Researcher: The target is a chaperone, and our nanobody sits on a patch of its helices and adjoining loops.

Target sequence: MSEAVVRAIHGAGGVGALAKALGISYQAVQKWRRSGIPAERVLVVEKVSGISRSELRPDLYPPESPPSRTTRPIAANRRRA

Starting nanobody: QVQLVESGGGLVQAGGSLRLSCAASGFTVSRANMAWFRRAPGKEREFVAAIQSSGDETFYTDSVKGRFTISRDHAKNTVSLQMNSLRPEDTAVYYCAAKLRSERPGSGWRYWGQGTRVTVSA

This is the structural model for those sequences.
């Protein structure tokens, strides 16, 4: 499943651009197409690509509402930005 | 409706400074994630700096850390990029980008300005 990874790459300006922004190899970013974004990279990829953490890794960051909602439903180890 | 307009580009000698400004209309910059990207001649557009709507957290690509500062001015509804210690490799068209706070499954940075050209001479 690589839809979010493809969007993150596009949002950053391409594979090379994302790799450069993060200071990692082109091949590391290409590997994410198959393996997904590593947990430790999700927040920086969000900042660079504009793709939300909950879209990148919903298993780690479940969707949750901005401050206009009154309910905080989610377990501590899974969050959505 | 939503519009971003960059200004402040120009020609500067290496070691010099420039301050880019991005004026936003149609939304409040404090309620958006804002970023600067750049495109050098013959190259892909690349990320430079971002400032998050919550907490004012910033992030910079490695090549500009310590030299560039992104900031917001809520009163003017602008985002700025202070560029110090400029190098010839910083020569590019610089683009302001925005992602509004609403959740969208699109390409991420939805709104873009037209760009402002920065030329750094040796």
């Amino acid at each position: 499943m690589s839809e979010a990874v493809v969007r993150a790459i596009h949002g950053a300006g391409g594979v090379g651009a994302l790799a450069k922004a993060l200071g990692i190899s082109y091949q590391a970013v290409q590997k994410w197409r198959r393996s997904g974004i590593p947990a430790e990279r999700v927040l920086v990829v969000e900042k660079v690509s504009g793709i939300s953490r909950s879209e990148l890794r919903p298993d780690l960051y479940p969707p949750e509402s901005p401050p206009s909602r009154t309910t905080r439903p989610i377990a501590a180890n899974r969050r959505r930005a | 409706q939503v519009q971003l307009v960059e200004s402040g580009g120009g020609l500067v000698q290496a070691g010099g400074s420039l301050r880019l400004s991005c004026a936003a209309s149609g939304f409040t910059v404090s309620r958006a994630n804002m970023a600067w990207f750049r495109r050098a001649p013959g190259k892909e557009r690349e990320f430079v700096a971002a400032i998050q709507s919550s907490g004012d957290e910033t992030f910079y690509t490695d090549s500009v850390k310590g030299r560039f500062t992104i900031s917001r001015d809520h009163a003017k509804n602008t985002v700025s990029l202070q560029m110090n210690s400029l190098r010839p490799e910083d020569t590019a068209v610089y683009y302001c980008a925005a992602k509004l706070r609403s959740e969208r499954p699109g390409s991420g940075w939805r709104y873009w300005g037209q760009g402002t050209r920065v030329t750094v001479s040796a």

Modeller: Every structure and outcome here comes from computation rather than experiment. Numbering is sequential along each chain, with no antibody scheme.

In the binder's framework, Phe37 rests on target Ala12, Phe47 on target Ala21 and Val48, and Glu46 pairs with target Lys20. Its CDR2 residues Gln52, Glu57 and Phe59 gather around target Lys47, while CDR3 meets target Val48 to Gly50.

Researcher: What is your verdict on Lys99Pro/Trp109Glu: a help, a hindrance, or neither?

Modeller: A large predicted hindrance. In the parent sequence, our best so far, binder Lys99 hydrogen-bonds to the target backbone at Gly50, and Trp109 at Val48 and Ser49. The variant cannot be placed reliably. Neither replacement can ordinarily donate such bonds, which may explain the loss.

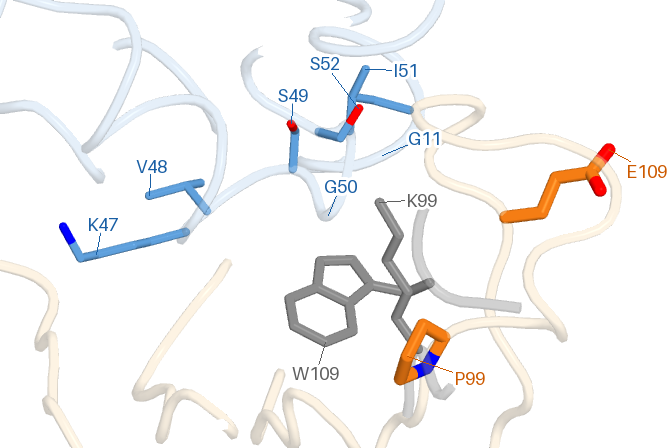
Lys99Pro/Trp109Glu near target Val48 to Gly50, with old side chains gray, new ones orange and target residues blue. These views use one predicted model apiece and draw its polar contacts as dashes; the text goes by what most predictions agree on, which may be fewer bonds.

Researcher: Does Ala50Arg/Ser107Lys improve binding?

Modeller: No, predicted binding is far worse. Binder Ala50 only grazes target Lys47, as Ser107 does target Ile51, and the edited design has no dependable pose. Arginine might crowd or repel that lysine, but the edits are not separated.

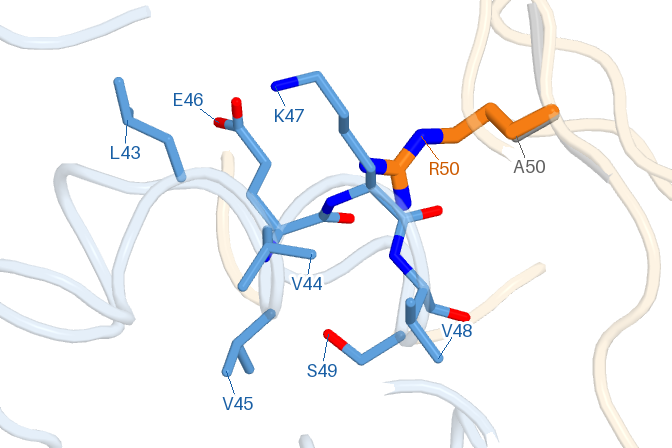
Ala50Arg beside target Glu46, Lys47 and Val48.

Researcher: Explain what Ser53Trp does.

Modeller: It enhances predicted binding and enters the parent sequence. Neither residue at this CDR2 position steadily touches the target, so the effect seems indirect. Over in CDR3, Lys99 and the Pro105 backbone gain hydrogen bonds to target Ser52.

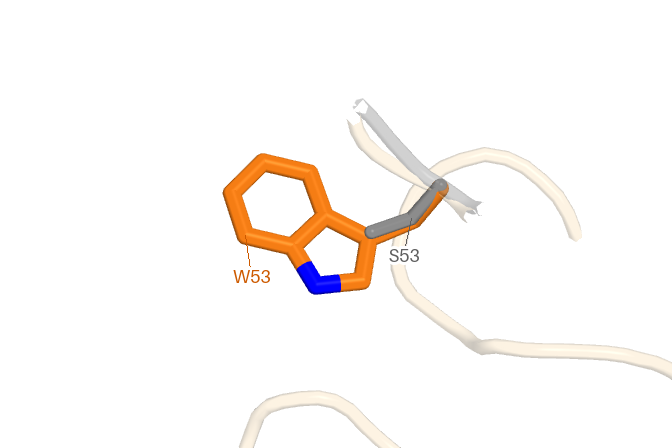
Ser53Trp, with no target residue near enough to draw.

Researcher: Would Gly106Phe make binding worse or better?

Modeller: Far worse, by prediction. The backbone of CDR3 Gly106 hydrogen-bonds to target Arg7. Phenylalanine instead lies against target Arg7 and Glu55, while some bonding to target Ser52 disappears and binder Phe47 leaves target Ala21. The loop may need glycine's smallness or flexibility.

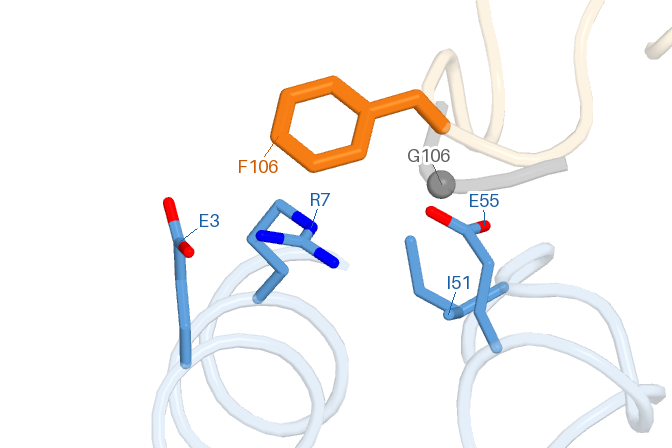
Gly106Phe with target Arg7 and Glu55.

Researcher: Is Gln52Asp/Ser107Leu a help or a hindrance?

Modeller: A predicted hindrance. Binder Asp52 loses glutamine's contact with target Lys47, perhaps being too short, and Leu107 merely brushes target Ile51. The hydrogen bonds to target Ser52 also vanish. Either edit could be responsible.

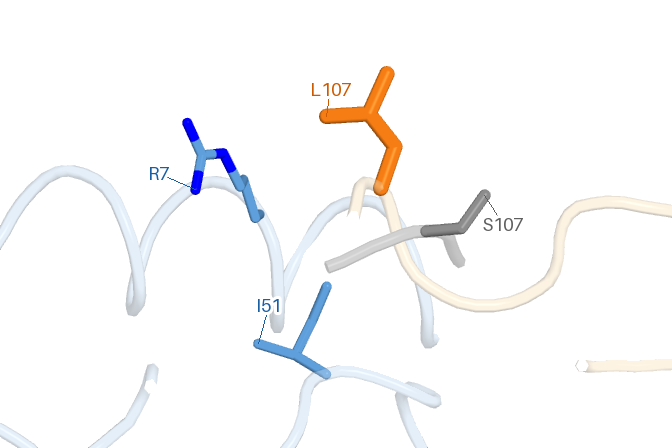
Ser107Leu with target Arg7 and Ile51.

Researcher: Does Gly106Tyr improve binding?

Modeller: No, modelled binding is much worse. The parent's glycine bonds to target Arg7, whereas tyrosine yields no trustworthy pose. Together with phenylalanine, this suggests the loop cannot accommodate a ring here.

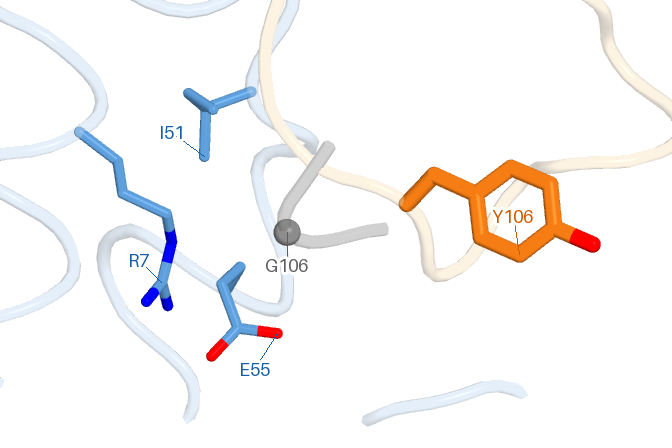
Gly106Tyr with target Arg7, Ile51 and Glu55.

Researcher: Explain the effect of Ser107Tyr/Gly108Leu.

Modeller: It severely impairs predicted binding. Both small CDR3 residues skim target Gly50 and Ile51, and enlarging them leaves the binder's placement uncertain. Their bulk may obstruct the loop's approach.

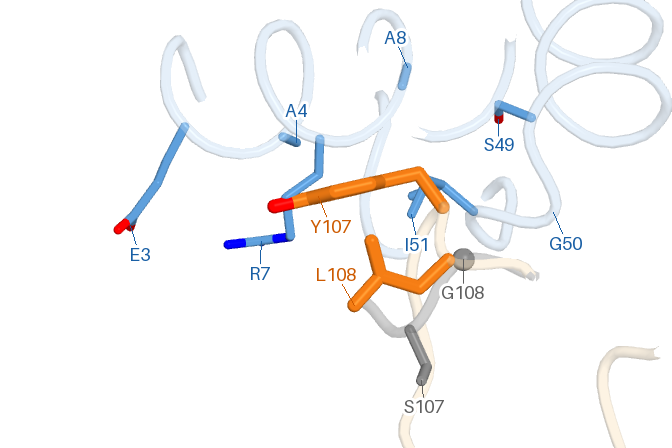
Ser107Tyr/Gly108Leu near target Arg7, Gly50 and Ile51.

Researcher: Would Gln52Met/Glu57Asp be worse or better?

Modeller: Better in the prediction, so both join Trp53 in the parent sequence. Binder Met52 keeps the contact with target Lys47 and adds target Glu46, while Asp57 preserves the salt bridge to that lysine. Methionine may suit the carbon stems of those charged side chains, though neither edit can take sole credit.

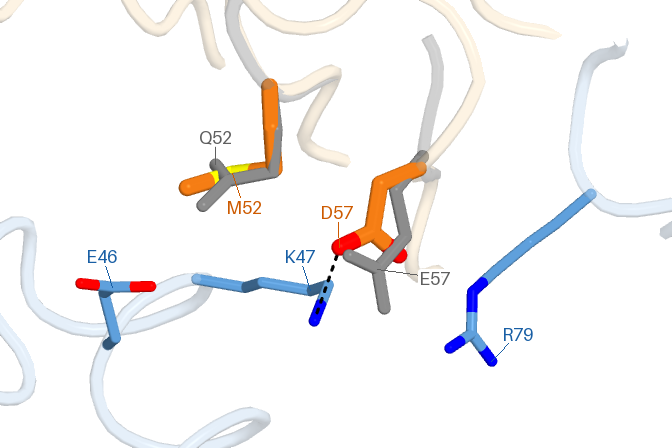
Gln52Met/Glu57Asp with target Glu46, Lys47 and Arg79.

Researcher: Your verdict on Asp56Gly/Ser107Arg?

Modeller: A major hindrance to computed binding. CDR2 position 56 has no stable target contact either way, and Arg107 only grazes target Ile51. Yet binder Asp57 loses its salt bridge, Phe37 leaves target Ala12, and Lys99 stops packing against target Gly50, suggesting a broader shift.

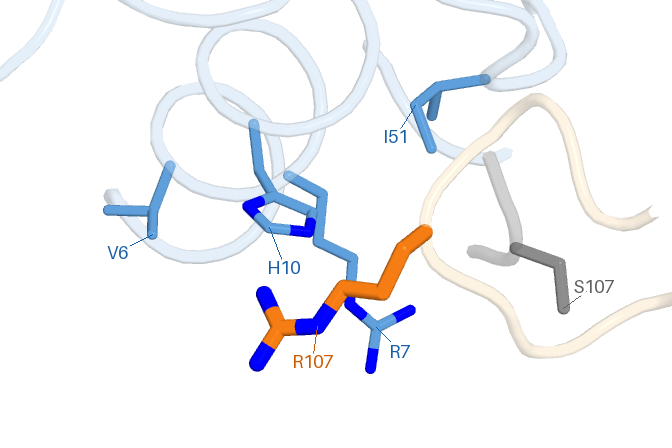
Ser107Arg with target Arg7, His10 and Ile51.

Researcher: Does Asp56Phe/Ser107Gly improve binding?

Modeller: No, it is predicted to be far worse. Binder Phe56 finds no steady partner, and Gly107, like serine, touches the target only lightly. Binder Gly106 gains a hydrogen bond to target Glu55, but Pro105 loses its backbone bond with target Ser52. That exchange hardly explains so large a drop.

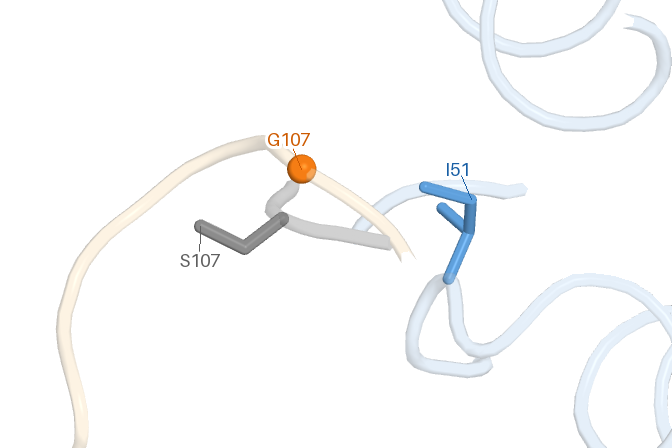
Ser107Gly beside target Ile51.

Researcher: Explain what Ser54Thr does.

Modeller: It leaves predicted binding about unchanged, and the parent sequence keeps serine. Both are small hydroxyl-bearing residues, and neither steadily contacts the target from this CDR2 position.

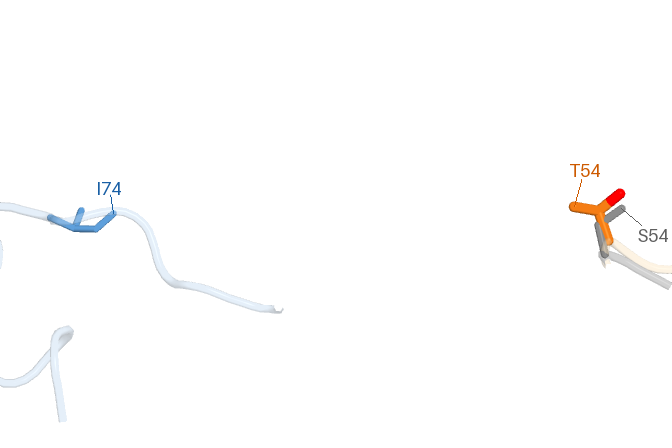
Ser54Thr with target Ile74.

Researcher: Would Asp57Arg/Ser107Leu make binding worse or better?

Modeller: Much worse, as modelled. The binder gives up the acid that pairs with target Lys47, along with the small Ser107, and no convincing pose emerges. Repulsion between arginine and that lysine is plausible, but leucine may contribute.

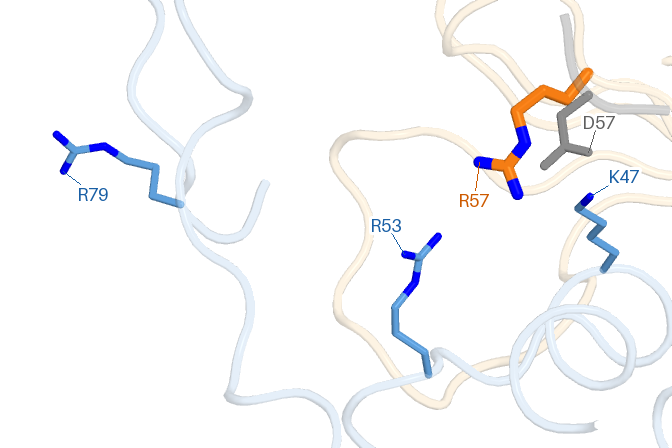
Asp57Arg with target Lys47, Arg53 and Arg79.

Researcher: Is Met52Arg/Pro105Ser a help, a hindrance, or neither?

Modeller: A predicted hindrance. Binder Arg52 trades methionine's packing for salt bridges with target Glu46 and Glu64, but sits near the positive target Arg53. Binder Ser105 loses the backbone bond with target Ser52, and Lys99 its packing against target Gly50. New contacts with target Pro67 and Glu55 apparently fail to compensate.

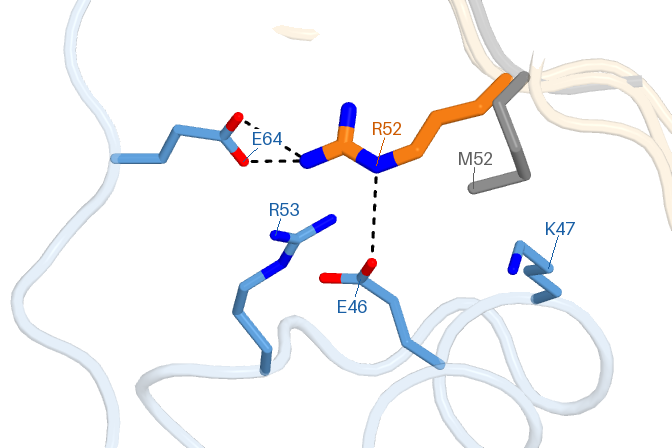
Met52Arg with target Glu46, Lys47, Arg53 and Glu64.

Researcher: Does Trp109Tyr improve binding?

Modeller: No, predicted binding falls sharply. Binder Trp109 lies across target Val48 to Gly50 and hydrogen-bonds to that backbone, whereas tyrosine gives no reliable pose. Aromatic character alone seems insufficient, and the indole's breadth and NH group probably matter.

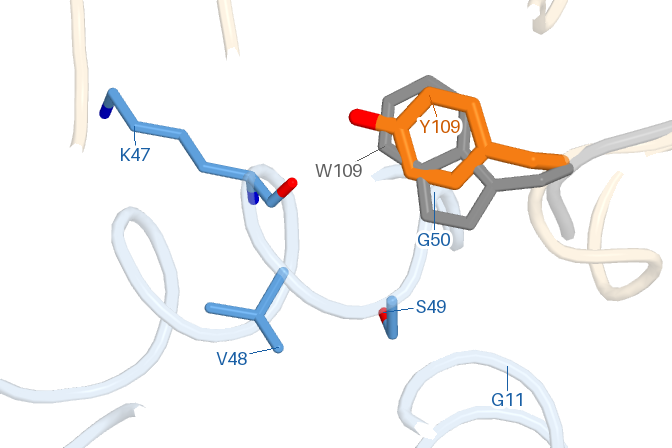
Trp109Tyr with target Val48, Ser49 and Gly50.

Researcher: Explain the effect of Asp56Trp/Pro105Gln.

Modeller: It impairs computed binding. Binder position 56 still has no steady partner. Gln105 loses the backbone bond with target Ser52 and just brushes target Glu55, while Lys99 loses packing against target Gly50. Proline's rigidity may hold CDR3 in shape, although its replacement is never isolated.

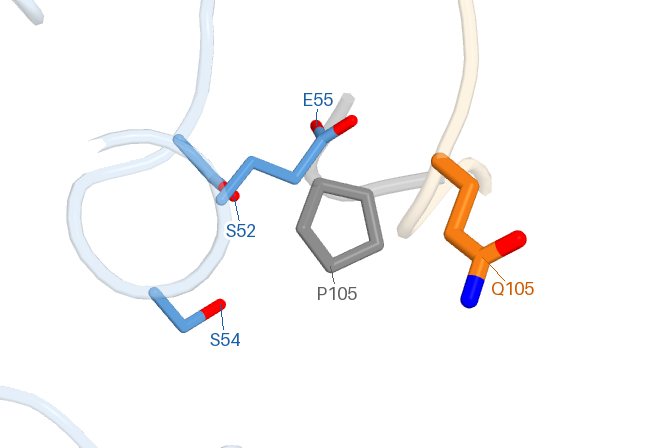
Pro105Gln with target Ser52, Ser54 and Glu55.

Researcher: Would Ala50Tyr/Trp53Met be worse or better?

Modeller: Far worse, the prediction says. Binder Ala50 now sits against target Lys47, and the variant cannot be positioned with confidence. Tyrosine may overfill that space, while removing Trp53 may forfeit its earlier benefit.

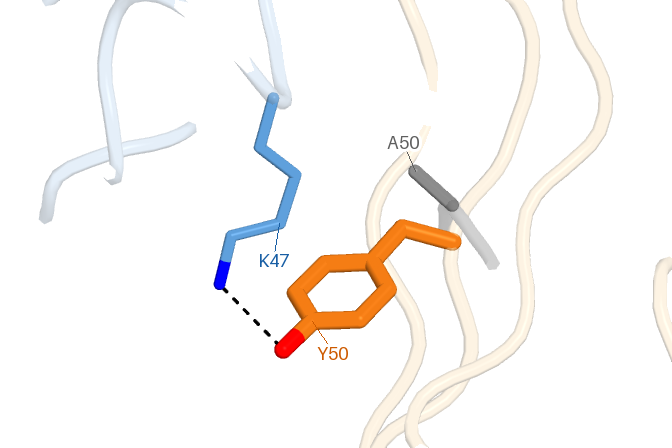
Ala50Tyr beside target Lys47.

Researcher: What is your verdict on Ser54Tyr/Asp56Asn?

Modeller: A hindrance to expected binding. Binder Tyr54 reaches target Pro67, where serine had no steady contact, and position 56 stays unengaged. Meanwhile binder Met52 loses target Glu46, which may outweigh the gain.

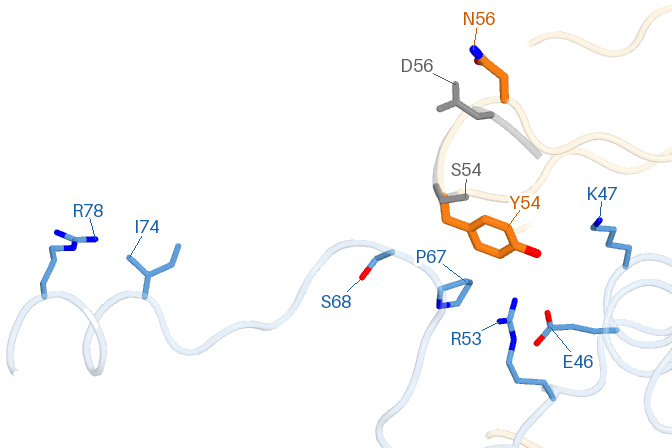
Ser54Tyr/Asp56Asn with target Glu46, Lys47 and Pro67.

Researcher: Which design is best overall?

Modeller: The one carrying Gln52Met/Ser53Trp/Glu57Asp. Its predicted binding is far better than the starting nanobody's, with moderate confidence in the interface.

Final sequence: QVQLVESGGGLVQAGGSLRLSCAASGFTVSRANMAWFRRAPGKEREFVAAIMWSGDDTFYTDSVKGRFTISRDHAKNTVSLQMNSLRPEDTAVYYCAAKLRSERPGSGWRYWGQGTRVTVSA

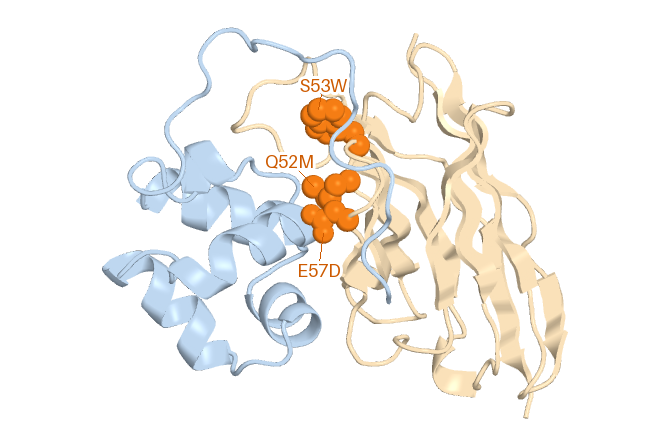
The final complex, with the target pale blue, the binder pale orange and the Gln52Met/Ser53Trp/Glu57Asp side chains as orange spheres.

Researcher: What does this target want from a binder?

Modeller: The predictions favor surrounding target Lys47 with a small Ala50, a flexible nonpolar Met52, an acidic Asp57 and an aromatic Phe59, with Trp53 apparently helping indirectly. Framework Phe37 and Phe47 supply hydrophobic packing and binder Glu46 a salt bridge, though these and Phe59 are never varied.

In CDR3, they favor Lys99 and Trp109 as hydrogen-bond donors to the target backbone, with Pro105 and Gly106 presenting their own backbone to target Ser52 and Arg7.

They argue against aromatic rings at binder position 106 and against replacing Trp109. More tentatively, because the evidence comes from paired edits, they favor keeping Ser107 and Gly108 and avoiding positive charge near target Lys47.